User: A loop cysteine, directly after an arginine, marks this site on a (2Fe-2S)-binding protein.

Target: MPLVDIDGVGTIEVTHGRRLVLGIEDAGIDILHRCGGNARCATCRVEVIGGEPTPITEAEERRLAELTAREATSRLSCQIRVVDDLTVVVRRRLSHNPELGDAGPRPIEWPADRELPPVEDDD

Starting binder: NPNRPLTRREFRREAQRIFQRIRDEYGVSDDQELEDIIIDALLEAVEAKRVDLVERKAEAQFRRWLARQ

The two are predicted to dock like this:
């Protein structure tokens, strides 16, 4: 099971192939996702500072290209499937933006897809 | 200083002002989508220290969303 190190917070386990944003939220980290995981906002933005994330999606690239604050490491966590260990920085959390009331609509799960590498057993 | 960090109350006020103007100008019926677009733009503008650009960027983002409908 891949390990994701959330810089300055802790390490979480994420099921292989799962959307990174959902793995972060389900581990109790209050990452924002105001558009509901549809690459229309940048509130789920992370910086990937270690490991190799899945390739940038076309919708993700279009949204990131609009950001003044984009870094070379910037990704939208709703567009990453976790297939190996990662180290990330979560940029926007509800606790740091309490005026928002909630983190946004929960992103839907993406179905398992045979396009991903086979999951190795982590017994 | 138009690029200083916004207080919580200023953030809410600016979001409301932009929301009302765009909603009125475009006749928006999907309040949630517009609100989310404005919040996204405000958060980015605060991070980039360019609060002076927030309304223009929010409107541009909203227009792109409309074009995809």
């Amino acid at each position: 099971m891949p390990l994701v190190d959330i810089d300055g917070v802790g390490t979480i386990e994420v099921t292989h192939g799962r959307r990174l944003v959902l793995g972060i939220e389900d581990a109790g980290i209050d990452i924002l996702h105001r558009c509901g995981g549809n690459a229309r906002c940048a509130t789920c933005r992370v910086e990937v500072i270690g490991g190799e994330p899945t390739p940038i999606t076309e919708a993700e690239e279009r949204r990131l290209a609009e950001l003044t604050a984009r870094e070379a490491t910037s990704r939208l966590s709703c567009q990453i499937r976790v297939v190996d260990d990662l180290t990330v920085v979560v940029r926007r959390r509800l606790s740091h933006n309490p005026e928002l009331g909630d983190a946004g609509p929960r992103p839907i799960e993406w179905p398992a897809d045979r396009e991903l590498p086979p999951v190795e057993d982590d017994d | 200083n138009p690029n200083r960090p916004l207080t919580r109350r200023e953030f809410r006020r600016e979001a409301q002002r932009i929301f009302q103007r765009i909603r009125d100008e475009y006749g928006v019926s999907d309040d949630q989508e517009l609100e989310d677009i404005i919040i996204d733009a405000l958060l980015e503008a605060v991070e980039a220290k360019r609060v002076d650009l927030v309304e223009r960027k929010a409107e541009a983002q909203f227009r792109r969303w409309l074009a995809r409908q």

What kind of evidence do we have?

Reply: Every structure and every effect on binding is computed, with nothing measured in an assay. Each trial makes substitutions in the best binder so far, the incumbent, and is compared with it.

User: How would binding shift with I39Y and E44Y?

Reply: It would likely weaken. Binder I39 rests against target L100, while binder E44 touches target L67 and hydrogen-bonds to the T68 backbone. The variant has no reliable pose; perhaps the rings crowd these spots.

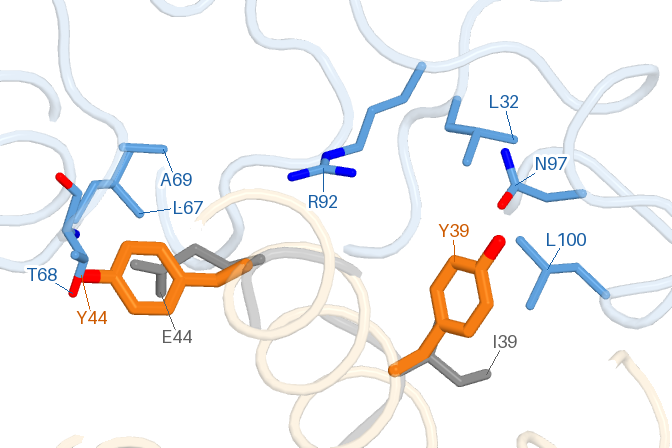
I39Y and E44Y overlaid on the earlier pose near target L100 and T68, with old side chains gray, new ones orange and target residues blue. Dashes in these pictures mark polar contacts in a single prediction; the text follows the consensus of the predictions, so the two can differ.

User: Is the E44W, E47K variant worse than the incumbent?

Reply: Yes, it is predicted to be worse. Binder E47 forms salt bridges with target R45 and R92, which would plausibly repel lysine, and tryptophan cannot accept hydrogen bonds as binder E44 can. No dependable pose emerges.

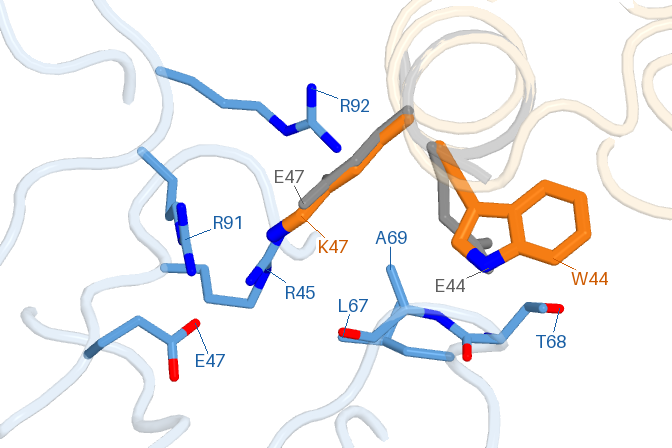
E44W and E47K overlaid on the earlier pose near target R45, T68 and R92.

User: Briefly: Q32R plus D40Q, and binding?

Reply: They are expected to impair it. Binder Q32 only grazes target R34, but binder D40 pairs with target R63 and hydrogen-bonds to the A42 backbone. The new pose is uncertain; a more positive binder may suit this arginine-rich surface poorly.

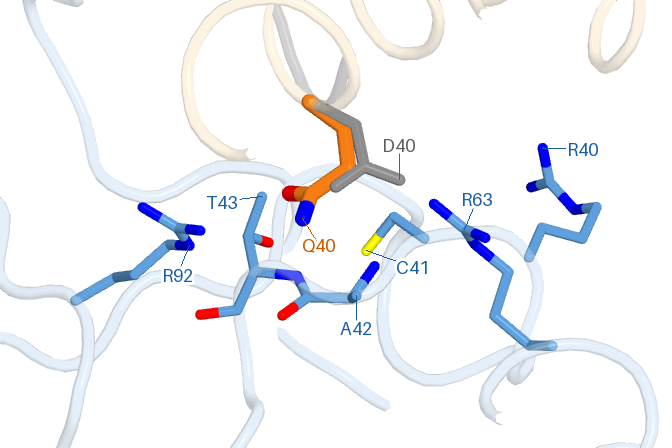
D40Q overlaid on the earlier pose near target A42 and R63.

User: Which direction does binding move with K57Y and Q61W?

Reply: Downward, by prediction. Binder K57 hydrogen-bonds to target E66 and T68, and binder Q61 to target R40 and R63. The variant cannot be placed reliably, and this trial cannot separate the two substitutions.

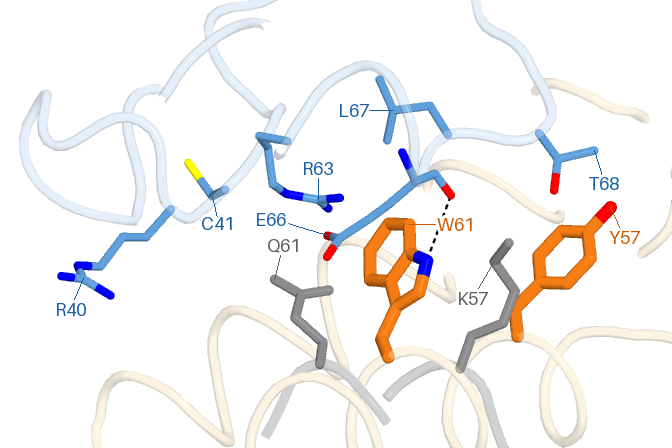
K57Y and Q61W near target R40, R63, E66 and T68.

User: How would binding shift with E33Q and K57Y?

Reply: It would probably strengthen greatly, making this the incumbent. Binder Q33 trades a salt bridge with target R40 for packing and a hydrogen bond to its backbone, while binder Y57 trades hydrogen bonds for packing against target T68. The pose shifts: binder D30 now pairs with target R40, and binder D36 leaves target R34 for C41. Neither substitution earns sole credit, but Q61W now looks the likelier problem in the previous trial.

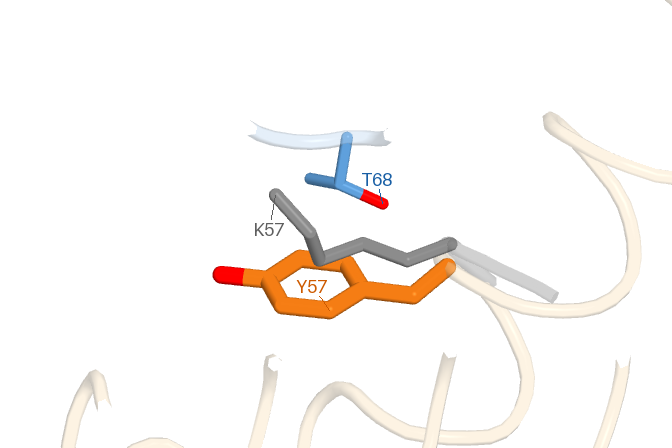
K57Y beside target T68, with the old binder overlaid on the new pose.

User: Is the D36E, Y57Q variant worse than the incumbent?

Reply: Yes, it is computed to be far worse. Binder D36 lies against target C41 and binder Y57 against target T68. Lengthening the acid or removing the ring may spoil that fit, but there is no trustworthy pose to check.

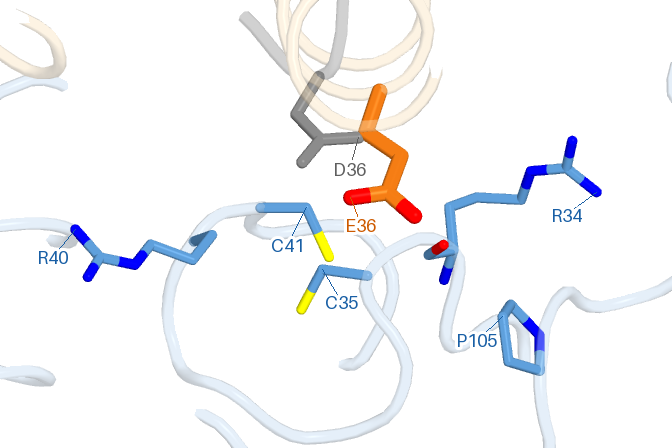
D36E near target R34, C35, R40 and C41.

User: Briefly: R8Y plus Q33W, and binding?

Reply: They are predicted to impair it severely. Binder R8 touches target E99, and binder Q33 hydrogen-bonds to the target R40 backbone. Aromatics may replace these polar partners poorly, though the new contacts are unresolved.

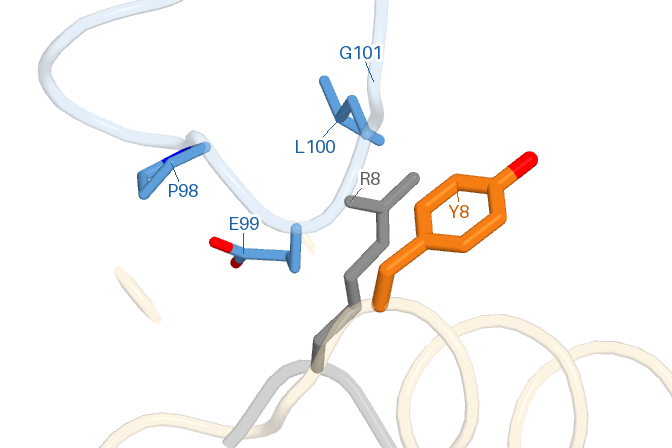
R8Y near target E99 and L100.

User: Which direction does binding move with R8M and L43Q?

Reply: Sharply downward, as modelled. Binder R8 loses its charge beside target E99, and binder L43, which nestles against target R92 and N97, turns polar. Either could matter, and no clear pose results.

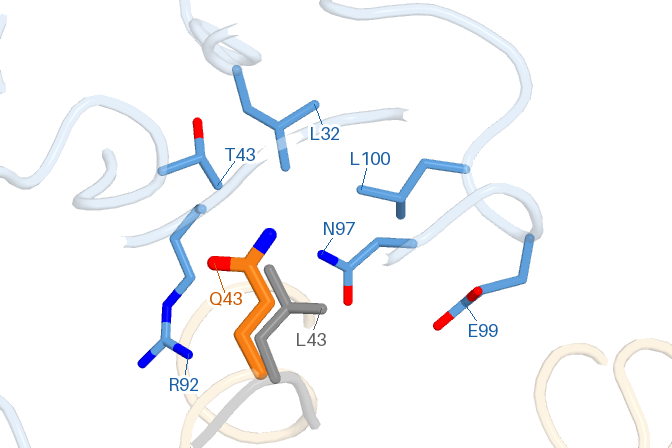
L43Q overlaid on the earlier pose near target L32, R92 and N97.

User: How would binding shift with D30E and L43A?

Reply: It would likely weaken greatly. Glutamate keeps the charge that pairs binder D30 with target R40, whereas alanine removes most of the bulk that binder L43 sets against target R92 and N97. Lost packing seems the likelier cause, although the variant's placement is uncertain.

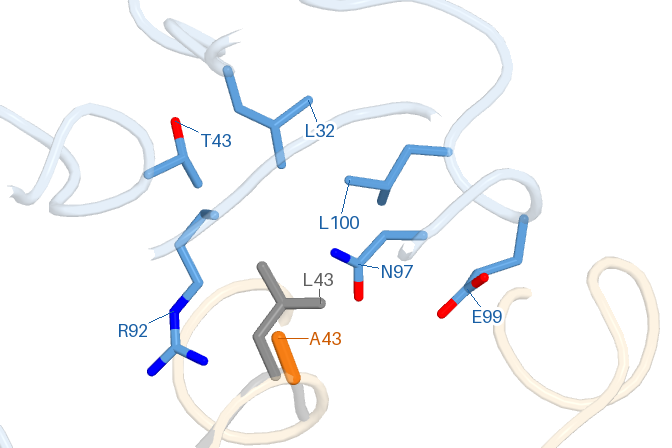
L43A overlaid on the earlier pose near target R92 and N97.

User: Is the L43V, E44P variant worse than the incumbent?

Reply: Yes, far worse by prediction. Valine shortens the reach toward target R92 and N97. Proline removes the carboxylate that hydrogen-bonds to target T68 and A69, and may kink the binder's second helix. Without a credible pose, these explanations remain inferences.

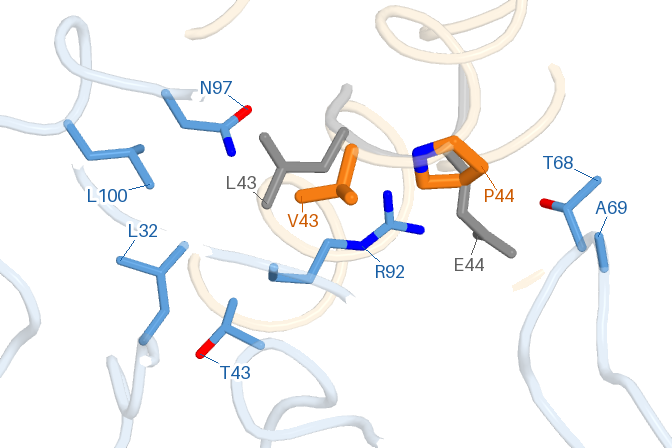
L43V and E44P overlaid on the earlier pose near target T68, A69 and R92.

User: Briefly: D36Y plus R68K, and binding?

Reply: They are expected to improve it, and both carry forward. Where binder D36 touches only target C41, tyrosine spreads across C35, R40 and C41. Binder K68 merely brushes target R62, which the arginine packs against. Broader cover of the cysteine loop plausibly helps, though D36Y is not tested alone.

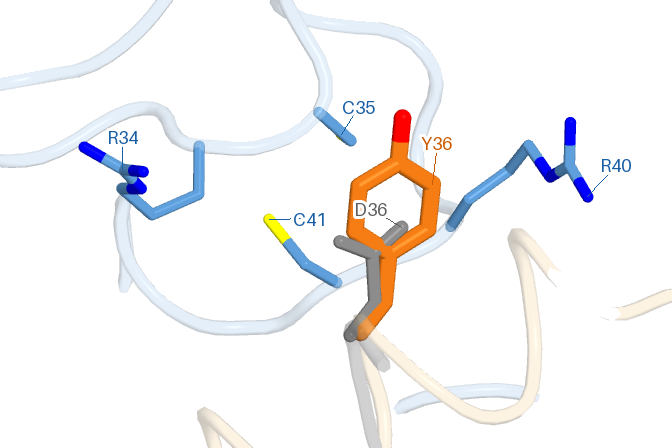
D36Y near target C35, R40 and C41.

User: Which direction does binding move with E44L and R64N?

Reply: Steeply downward, by prediction. Binder L44 touches target A69 but cannot make glutamate's hydrogen bonds to T68 and A69. Binder N64 keeps a bond to the target E66 backbone and loses the one to L67. Contacts also rearrange around binder D40, but the missing loop hydrogen bonds are a likely cause.

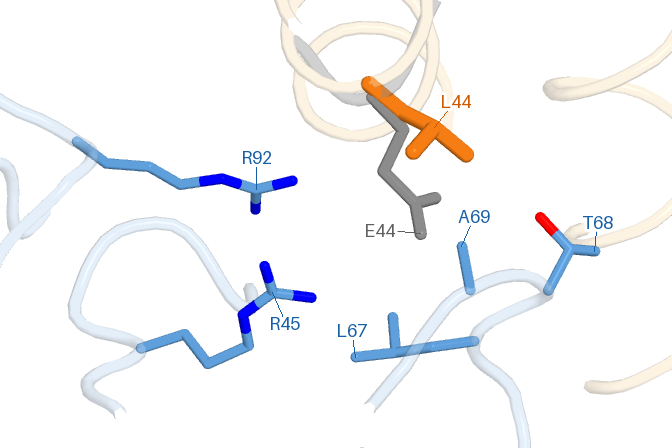
E44L near target L67, T68 and A69.

User: How would binding shift with F11Y and Q32V?

Reply: It would probably stay about level, so the incumbent stands. Either ring at binder position 11 lies against target E99 and L100, and binder position 32 hardly reaches target R40 with either side chain.

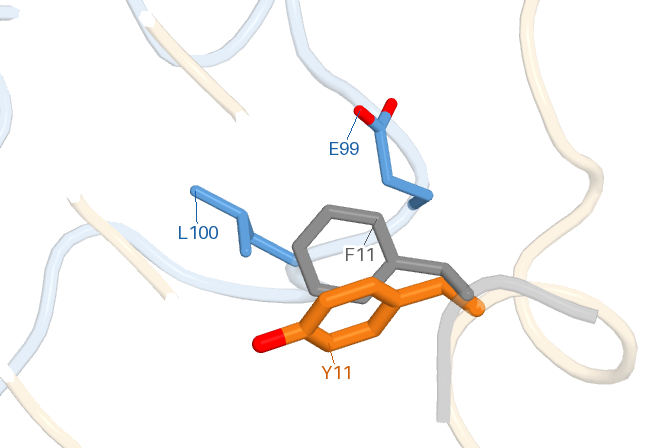
F11Y beside target E99 and L100.

User: Is the L42Y, A60I variant worse than the incumbent?

Reply: No, it is predicted to be better and takes over. Neither old residue has a lasting target contact. Binder Y42 now hydrogen-bonds to target E99 and packs against E99 and L100, while binder I60 reaches target T68. Either or both may help by widening the interface, despite a few polar contacts lost elsewhere.

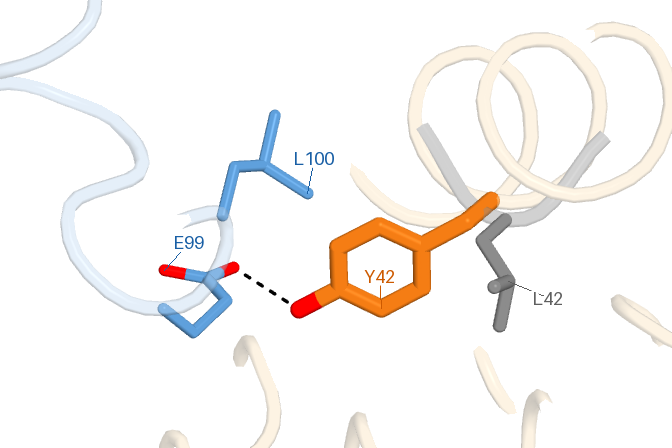
L42Y beside target E99 and L100.

User: Briefly: P5A plus D40A, and binding?

Reply: No real effect is predicted, and neither is kept. Binder position 5 stays peripheral. Binder A40 gives up hydrogen bonds to the target A42 and T43 backbone and the salt bridge to R63. Binder E47 regains a bridge to target R91, which may compensate, but the contacts do not fully explain this tolerance.

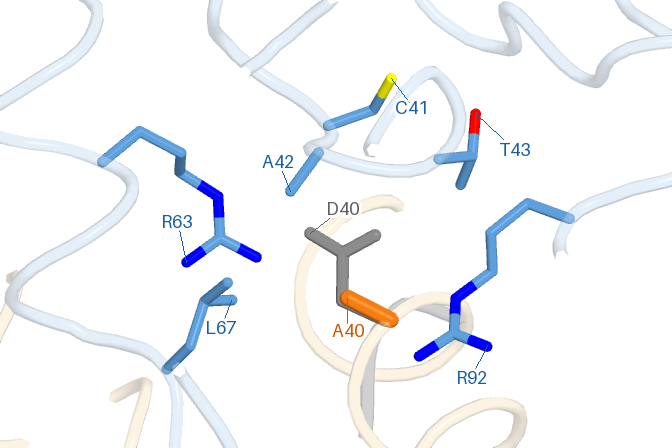
D40A near target A42, T43 and R63.

User: Which direction does binding move with L6R and Y36W?

Reply: Nowhere; modelled binding stays flat and the incumbent remains. Binder position 6 still only skims target E99. Binder W36 keeps tyrosine's loop contacts and adds target R34, while binder Y42 loses target L100. Either ring appears to serve.

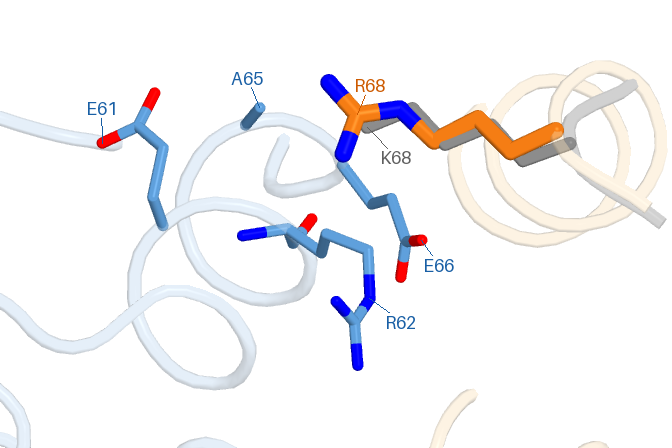
K68R near target R62, A65 and E66.

User: How would binding shift with F11L and K68R, the trial that comes just before that one?

Reply: It would probably not shift, and neither is kept. Binder L11 holds target E99 but, like binder Y42, loses L100. Binder R68 hydrogen-bonds to the target R62 backbone, where lysine makes only glancing contact, possibly offsetting the loss.

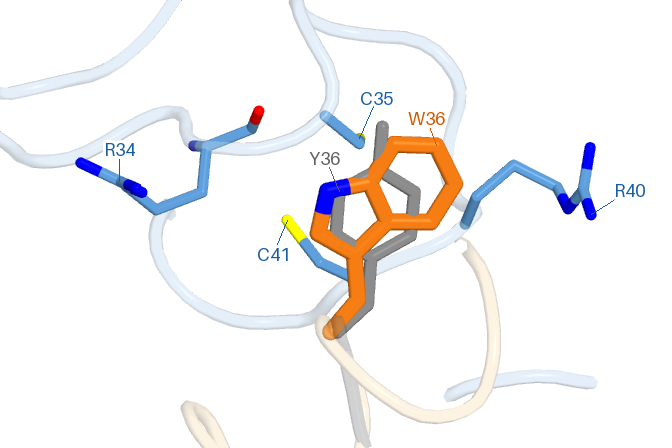
Y36W near target R34, C35, R40 and C41.

User: Is the F11W, K68R variant worse than the incumbent?

Reply: No, it is computed to be equivalent, so the incumbent stays. Binder W11 keeps phenylalanine's contacts with target E99 and L100. Binder R68 sits more closely against target E66, while binder I39 loses target L100.

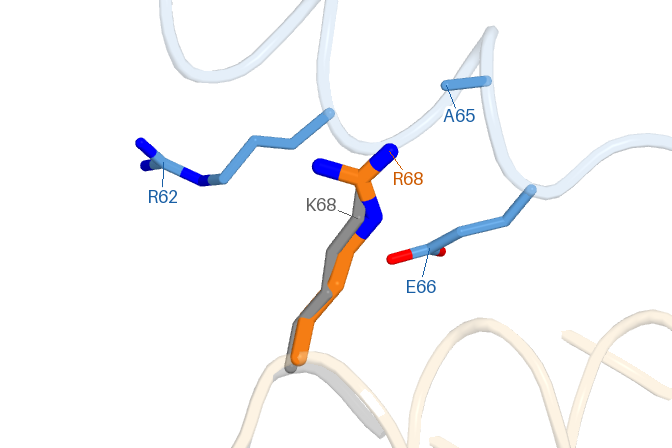
K68R near target R62, A65 and E66.

User: Which design is best overall, and what does this target want?

Reply: The best carries E33Q, D36Y, L42Y, K57Y, A60I and R68K. Its predicted binding ranks far above the start, with a confidently modelled interface.

Final binder: NPNRPLTRREFRREAQRIFQRIRDEYGVSDDQQLEYIIIDAYLEAVEAKRVDLVERYAEIQFRRWLAKQ

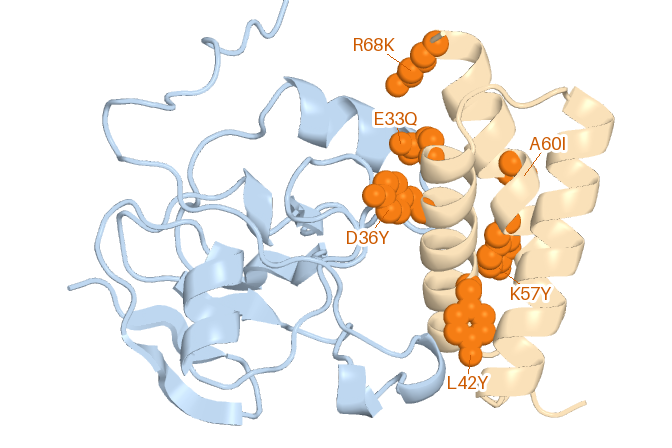
The final complex, with the target pale blue, the binder pale orange and side chains that differ from the start as orange spheres.

The predictions favor an interface carried by the binder's second helix: tyrosine or tryptophan at 36 over target C35 and C41, leucine at 43 against target L32, T43, R92 and N97, and glutamate at 44 bonding to target T68 and A69. Binder D30 and Q33 engage target R40, and binder E47 pairs with target R92. On the flanks, binder F11 and Y42 cover target E99 and L100, binder I60 meets target T68, and binder Q61 and R64 supply hydrogen bonds. Binder Y57 is retained without a steady final contact.

Binder positions 11 and 68 tolerate the alternatives tried, and 40 accepts alanine. The predictions disfavor variants that shrink L43 or make it polar, strip E44 of its hydrogen bonds, reverse the charge at 47, or put large rings at 33, 39 or 61. Because the substitutions come in pairs, each single-position preference is an inference.